The target is an OB-fold domain-containing protein from Actinomycetes.

Target sequence: MTAATTEILPTGPAPDDGDRPFWEGLREDRLLLPQCGACGQRRALGRAMCPGCWSFRTEWSPVTPAGTVHTWVRSARAFMSELDVPVPYVTVLVQLDDVPVRLLGILLGEDPRPAIGDRVTGVIQQPVNAEWPVLRWRFAGEGER

Starting minibinder sequence: SVEFHIPSTEGLNYDLEQVILPLMEDMGGEEMTFTARDTDDNALEVTARREKNGGIAAEIRPL

Co-folded model of the target and the binder:
């Protein structure tokens, strides 16, 4: 059934709403990530307790979506979570410049071939039939090499 | 059909968890085999398996 290539990808807040501000931020064209309300440590999504001081106070602070490619994968077949893009497609794990956080997302372009260390900037897009936007990436500047 | 590019084989477990595990969760697969290649062109054959606790385990063989 080819409908899988046009289905809405499972995106959006987790059932416990712990990451809801991240998703709401994307709707406002902002990348919001957790910052400890007690000690100020920045961290990735998915943890309710600050690893540095064990506080549950969480603030959501903007981060510039810019960084460097840490790893990447080219998928020629079989991965369907990014259903609004054709195969082959490239996914990058991006090391952000300003916080010790890595984010995963599609690298935009026609069969792009990044190198580890390449600079990328975030692009917020809403896939066809998706309820929520997602963060994707492109090569920094004009997106050319 | 997967080309996985990593900065170093030392960080492979972290990279599997951050990149490959989400991809396997999306496709619904329990096991996949692919090549991981570092920036020095060292290559590993990786057989990755989803664990029922939500993690990922891998057998690694140099190429």

Every structure and binding outcome here comes from a computed prediction, not from a measurement.

## Mutant 1

What follows from E to D at position 3, in the binder's first strand, with P to N at loop position 7?

Prediction: Computed binding goes down sharply against the starting design, which remains the reference, the best design so far. There, E3 forms salt bridges with target R74 and R113, and P7 rests against target H70, T71 and I116. The mutant cannot be placed reliably; a shorter acid, a more flexible loop or both may be responsible.

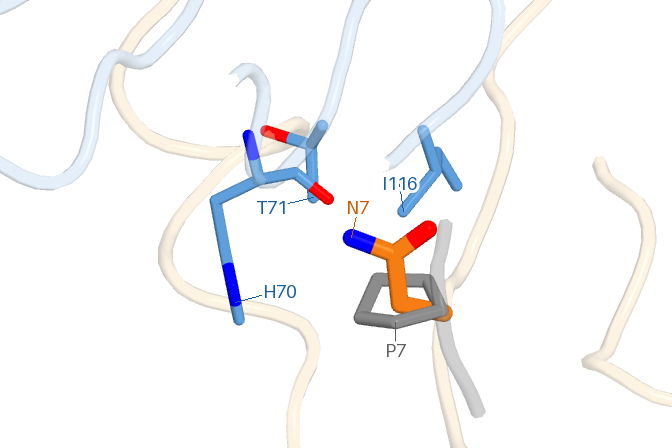
P to N at position 7, overlaid on the reference pose, with the old side chain gray, the new one orange and target H70, T71 and I116 blue. Here and below, any dashes link polar atoms that lie close in one sampled model; the text goes by what most predictions agree on, which may be fewer bonds.

## Mutant 2

How does the binder fare with S to Q at position 1, its N-terminus, and D to E at position 15, in its first helix?

Prediction: It is predicted to bind far worse. Binder S1 makes a backbone hydrogen bond with target A76, while D15 hydrogen-bonds to target H70 and touches T71. A longer acid may not fit there, but without a dependable pose neither substitution can be singled out.

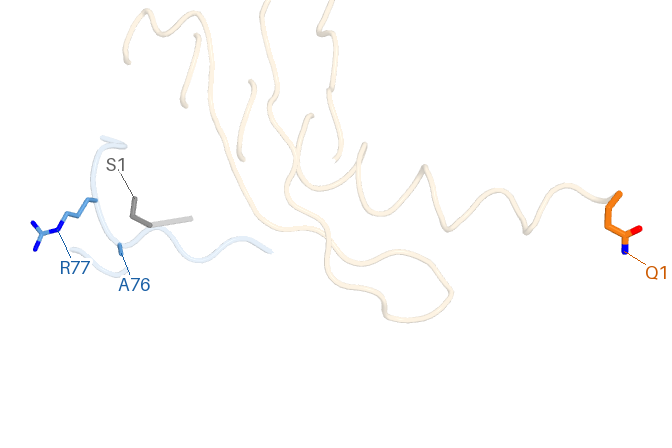
S to Q at position 1, overlaid on the reference pose beside target A76 and R77.

## Mutant 3

What does V to I at strand position 2 do?

Prediction: The modelled interface improves, and this mutant becomes the reference. Valine contacts target V73 and F79, whereas isoleucine contacts V73 and S75. The extra carbon probably fills more space against the target strand while keeping a branched shape that suits strands.

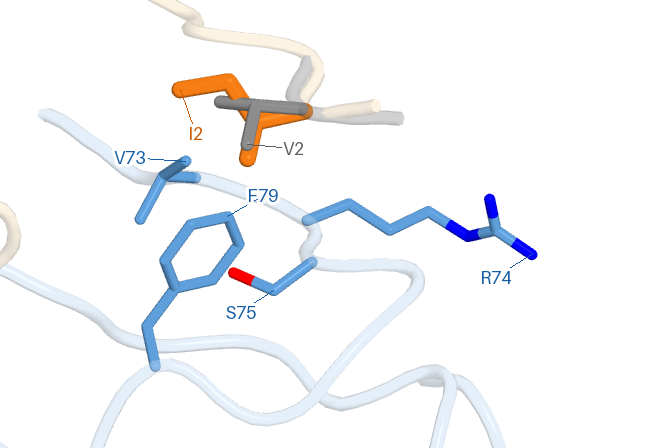
V to I at position 2, with target V73, S75 and F79.

## Mutant 4

What is the effect of L to Q at helix position 23?

Prediction: The mutant is far less likely to bind, by the model. Leucine only grazes target V73 and F79, yet glutamine leaves no convincing pose. Burying a polar amide beside these nonpolar residues may be costly, or the leucine may support the binder's own fold.

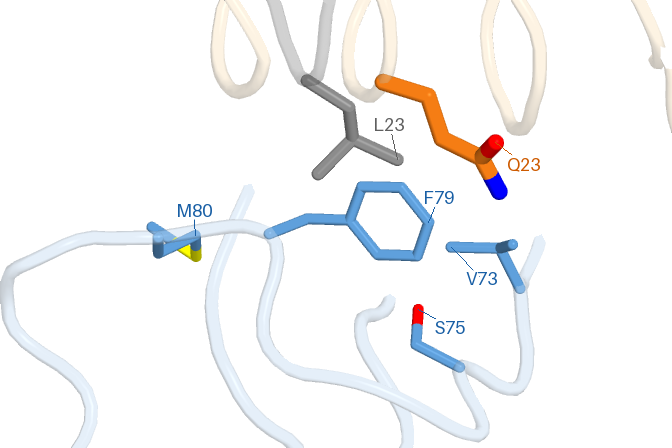
L to Q at position 23, overlaid on the reference pose near target V73 and F79.

## Mutant 5

What about I to H at strand position 2, with Q to V at helix position 18?

Prediction: Predicted affinity decreases steeply. In the reference, I2 lies against target V73 and S75, and Q18 touches target L93 and hydrogen-bonds to R102. The mutant's placement is uncertain. Histidine brings polarity to a largely nonpolar contact and valine lacks a bonding amide, so either could contribute.

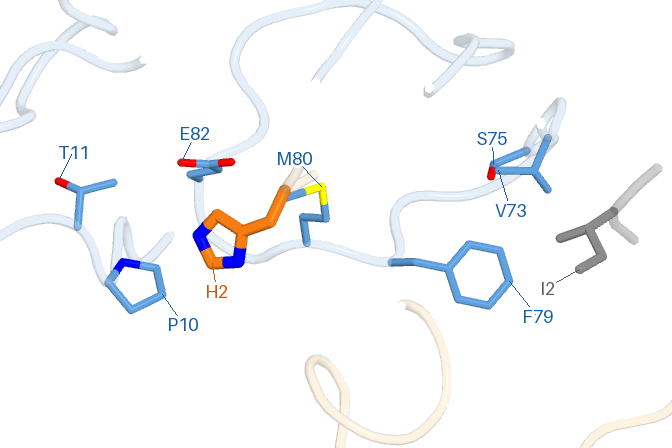
I to H at position 2, overlaid on the reference pose near target V73, S75 and F79.

## Mutant 6

How do I to V at strand position 6 and D to N at helix position 15 compare with the reference?

Prediction: The modelled interface deteriorates badly, and no reliable pose remains. Both original residues touch target T71, and binder D15 also hydrogen-bonds to target H70. Losing a carbon and a charge looks mild, which suggests that this region is sensitive to at least one of them.

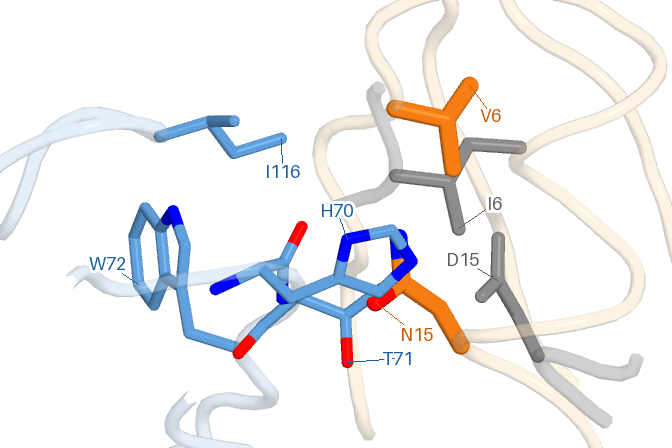
I to V at position 6 and D to N at position 15, overlaid on the reference pose near target H70 and T71.

## Mutant 7

What happens with S to F at terminal position 1 and H to M at strand position 5?

Prediction: Computed binding is about the same, so the reference stays. Both positions keep their backbone hydrogen bonds, to target A76 and W72 respectively. Phenylalanine adds packing against A76, and methionine still covers W72 while reaching target T71 and I116. Binder E3, I6 and P7 each give up some packing, so gains and losses may cancel.

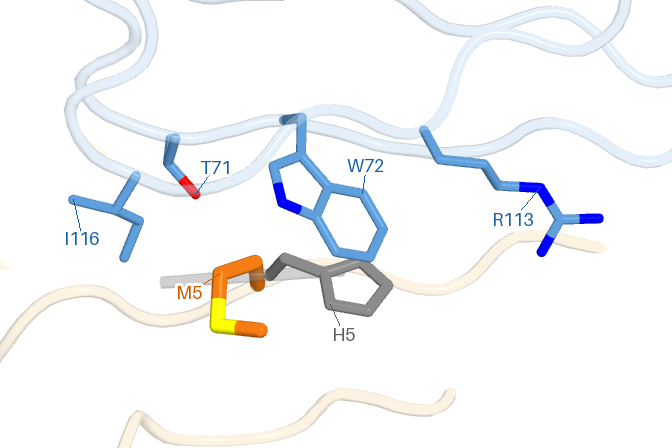
H to M at position 5, with target T71, W72 and I116.

## Mutant 8

Within the helix, what comes of Q to V at position 18 plus L to K at position 23?

Prediction: The pair is predicted to bind much worse, with no settled pose. Valine cannot reproduce glutamine's hydrogen bond to target R102, and lysine puts a charge where leucine brushes target V73 and F79. Both are plausible liabilities.

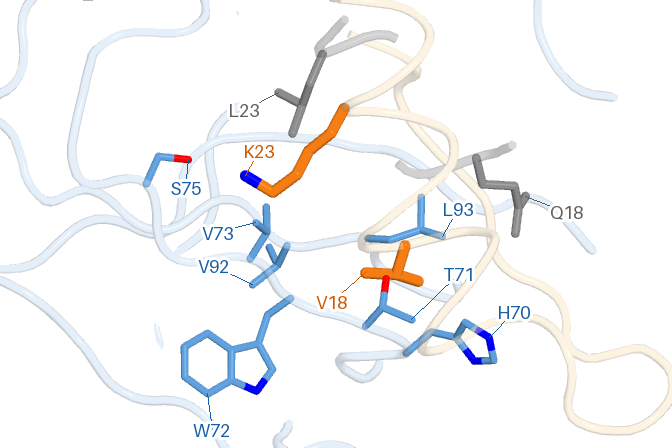
Q to V at position 18 and L to K at position 23, overlaid on the reference pose near target V73 and L93.

## Mutant 9

How does the model respond to E to W at strand position 3 and D to Q at helix position 26?

Prediction: Computed binding goes far down, and the binder's position becomes unclear. Tryptophan cannot replace the salt bridge from binder E3 to target R113. Binder D26 only skims target F79 and M80, making position 3 the likelier cause, though it is not isolated.

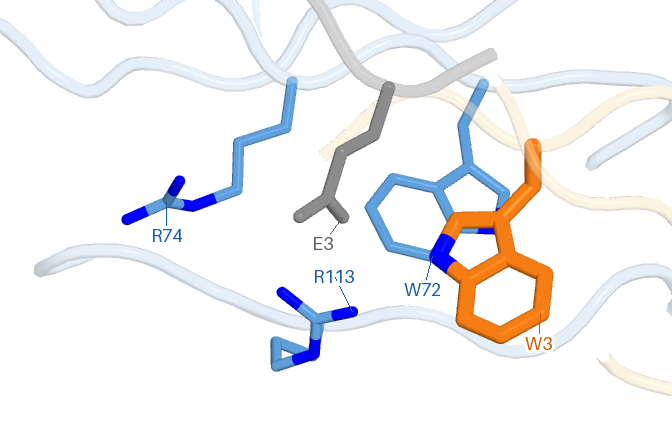
E to W at position 3, overlaid on the reference pose beside target W72, R74 and R113.

## Mutant 10

What does H to E at strand position 5 do?

Prediction: By the model, binding becomes much less likely. Histidine lies against target W72 and pairs with its backbone, while glutamate yields no trustworthy pose. Since methionine is tolerated in mutant 7, this aromatic surface seems to prefer a neutral packing partner to a carboxylate.

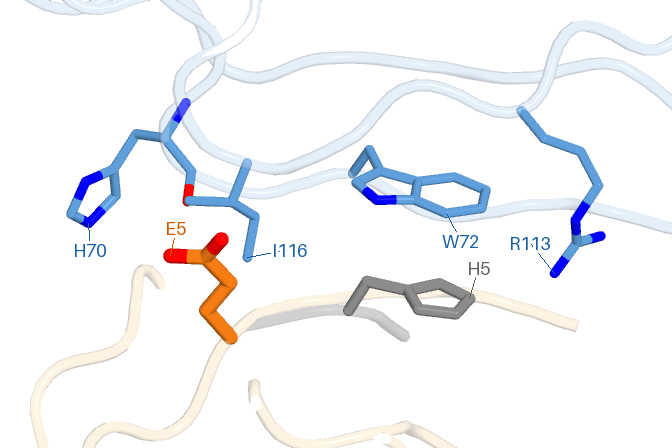
H to E at position 5, overlaid on the reference pose near target W72 and I116.

## Mutant 11

What results from E to R at strand position 3 with L to I at helix position 23?

Prediction: There is a large decrease in predicted affinity, and no dependable pose. Arginine replaces an acid beside target R74 and R113, where like charges probably repel. Isoleucine, which branches closer to the backbone than leucine, could also sit awkwardly near target V73 and F79.

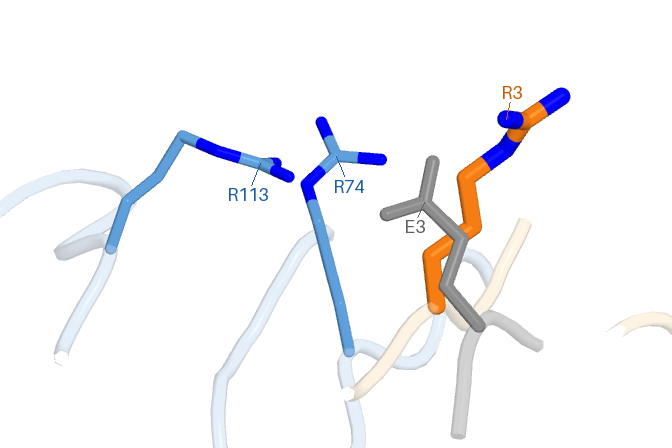
E to R at position 3, overlaid on the reference pose beside target R74 and R113.

## Mutant 12

How does Q to I at helix position 18 fare?

Prediction: The modelled interface deteriorates greatly. Isoleucine keeps the contact with target L93 and adds L104, but loses the hydrogen bond to R102. Binder V19 also leaves target L104, and binder I2 leaves target S75. Although binder D15 gains a salt bridge to target R102, the lost amide and shifted packing appear to cost more.

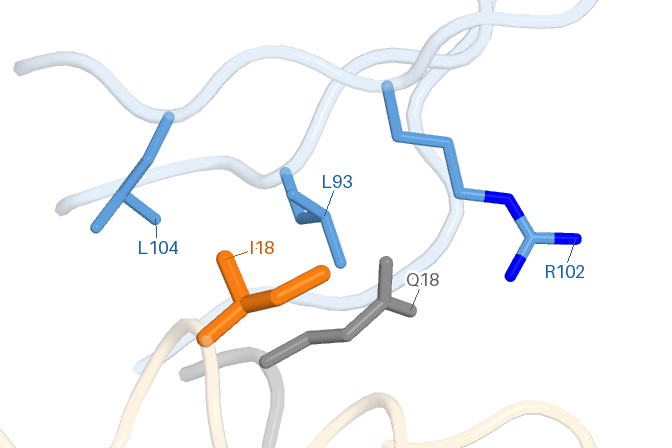
Q to I at position 18, with target L93, R102 and L104.

## Mutant 13

What happens with E to K at position 25 and M to W at position 27, late in the helix?

Prediction: This mutant is predicted to bind better, and both substitutions enter the reference. Methionine touches target F79; tryptophan keeps that contact, adds a backbone hydrogen bond to it and reaches target R77. Position 25 has no lasting target contact in either form. The broad indole ring is the more evident explanation, but an effect of the charge reversal cannot be excluded.

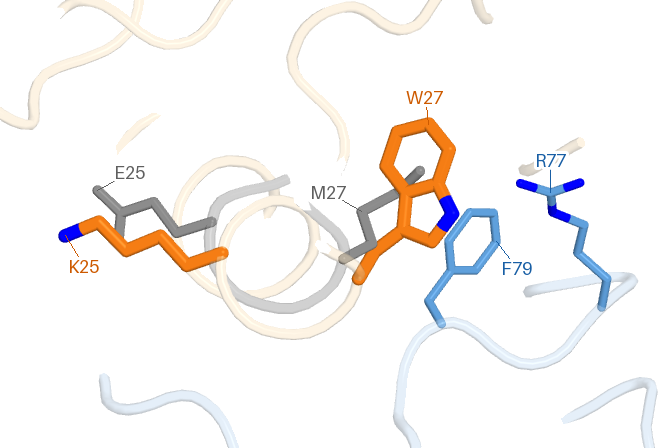
M to W at position 27 and E to K at position 25, with target R77 and F79.

## Mutant 14

In the strand, what follows from I to V at position 2 and F to M at position 4?

Prediction: Computed binding goes up, making this the reference. Phenylalanine only brushes target T71, W72 and V73, whereas methionine settles against V73, and binder Y14 gains packing and a hydrogen bond with target R102. Valine keeps target F79 but loses V73 and S75. Since isoleucine is preferred in mutant 3, the flexible methionine may drive the gain, though it is not tested alone.

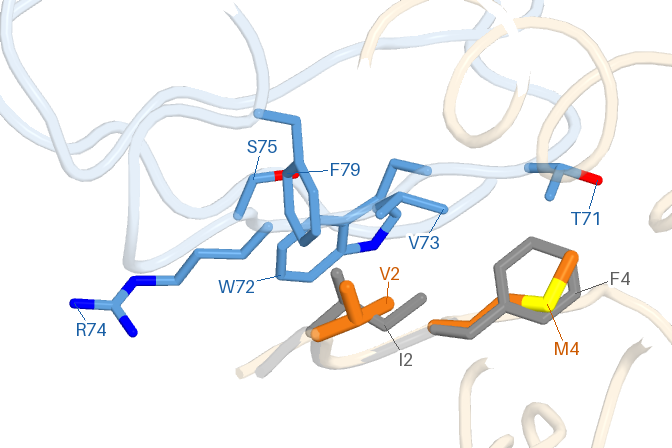
I to V at position 2 and F to M at position 4, with target V73, S75 and F79.

## Mutant 15

What about E to D at strand position 3, with W to I at helix position 27?

Prediction: Predicted affinity decreases substantially. Aspartate keeps the backbone bond to target R74 but loses the salt bridges to R74 and R113, apparently for lack of reach. Isoleucine still touches target F79 but loses tryptophan's backbone bond to it. Either loss could matter.

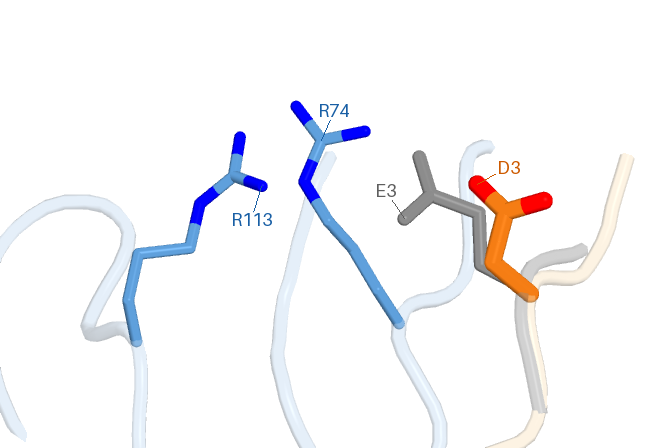
E to D at position 3, with target R74 and R113.

## Mutant 16

What comes of D to M at helix position 26 and G to V at position 29, in the following loop?

Prediction: Binding is more likely, by the model, and the reference takes both substitutions. Valine reaches target F79, where glycine has no stable contact. Methionine trades aspartate's contact with target M80 for glancing ones with E7, I8, L9 and Y89. Binder W27 loses its backbone bond to target F79 but hydrogen-bonds to Y89. More nonpolar cover around F79 may explain the gain.

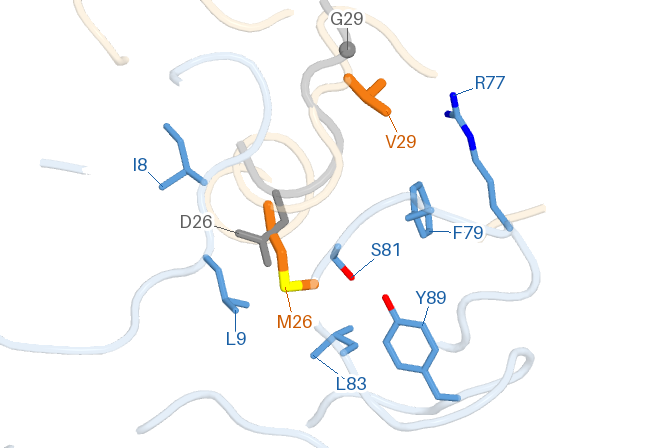
D to M at position 26 and G to V at position 29, with target I8, L9, F79 and Y89.

## Mutant 17

How does the strand respond to M to P at position 4 and H to G at position 5?

Prediction: Computed binding goes down heavily, with no credible pose. The side chains that meet target V73 and W72 are gone. Proline lacks a backbone NH and glycine is very flexible, so the strand pairing with target W72 probably suffers too.

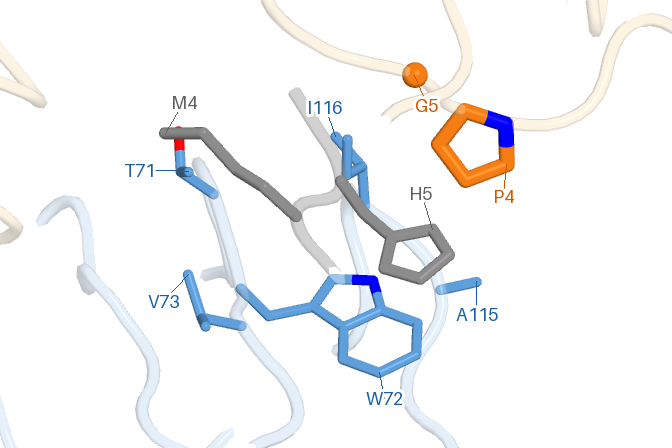
M to P at position 4 and H to G at position 5, overlaid on the reference pose beside target W72 and V73.

## Mutant 18

What do D to S at position 15 and V to K at position 19 do in the helix?

Prediction: The mutant is predicted to bind far worse and cannot be positioned with confidence. In the reference, D15 hydrogen-bonds to target T71, and V19 nestles among target T71, L93 and L104. Lysine would probably bury a charge against those leucines, and serine may be too short to keep the bond.

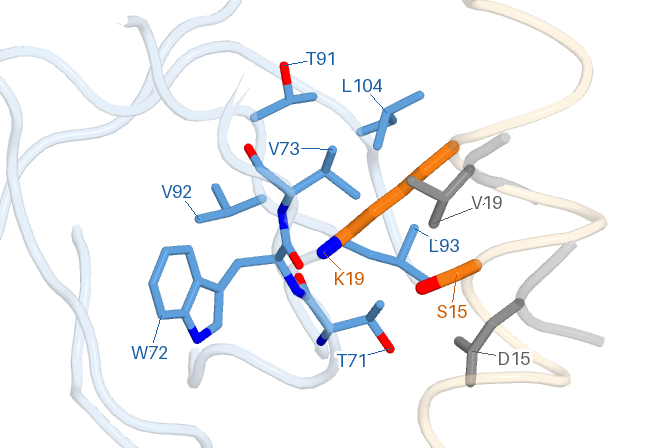
V to K at position 19 and D to S at position 15, overlaid on the reference pose near target T71, L93 and L104.

## What does this target want from a binder?

The best design overall is mutant 16, predicted to bind far better than the start. It carries M4, K25, M26, W27 and V29, with position 2 back at valine.

Final sequence: SVEMHIPSTEGLNYDLEQVILPLMKMWGVEEMTFTARDTDDNALEVTARREKNGGIAAEIRPL

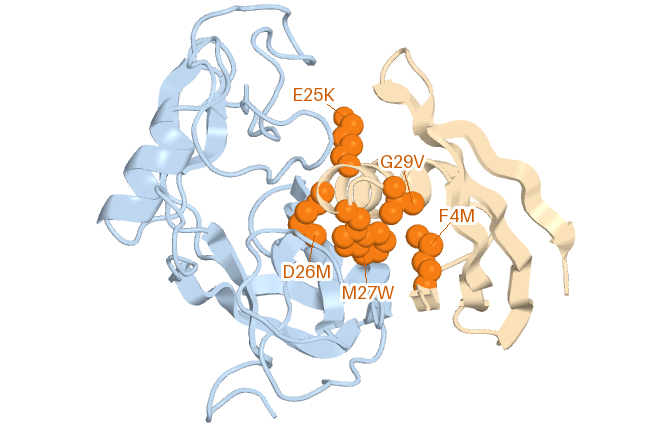
The final complex, with the target pale blue, the binder pale orange and side chains that differ from the start as orange spheres.

The predictions favor a binder whose backbone at positions 1, 3 and 5 pairs with target A76, R74 and W72. Along this stretch they favor valine or isoleucine at 2, glutamate at 3 to reach the target's arginines, methionine at 4 against target V73, and histidine or methionine at 5 over target W72. Binder P7 follows, against target H70 and I116.

On the helix, they favor Y14 at target R102, D15 at target T71 and Q18 at target L93, then nonpolar V19 and L23 against the target patch of V73, L93 and L104. Hydrophobic W27 and V29 cover target F79, although each arrives with a second substitution.

The clearest things to avoid, from single substitutions, are glutamate at binder position 5, isoleucine at 18 and glutamine at 23. Paired substitutions also argue, less directly, against replacing E3 or D15, putting a charge at 19 or 23, and interrupting the strand with proline and glycine.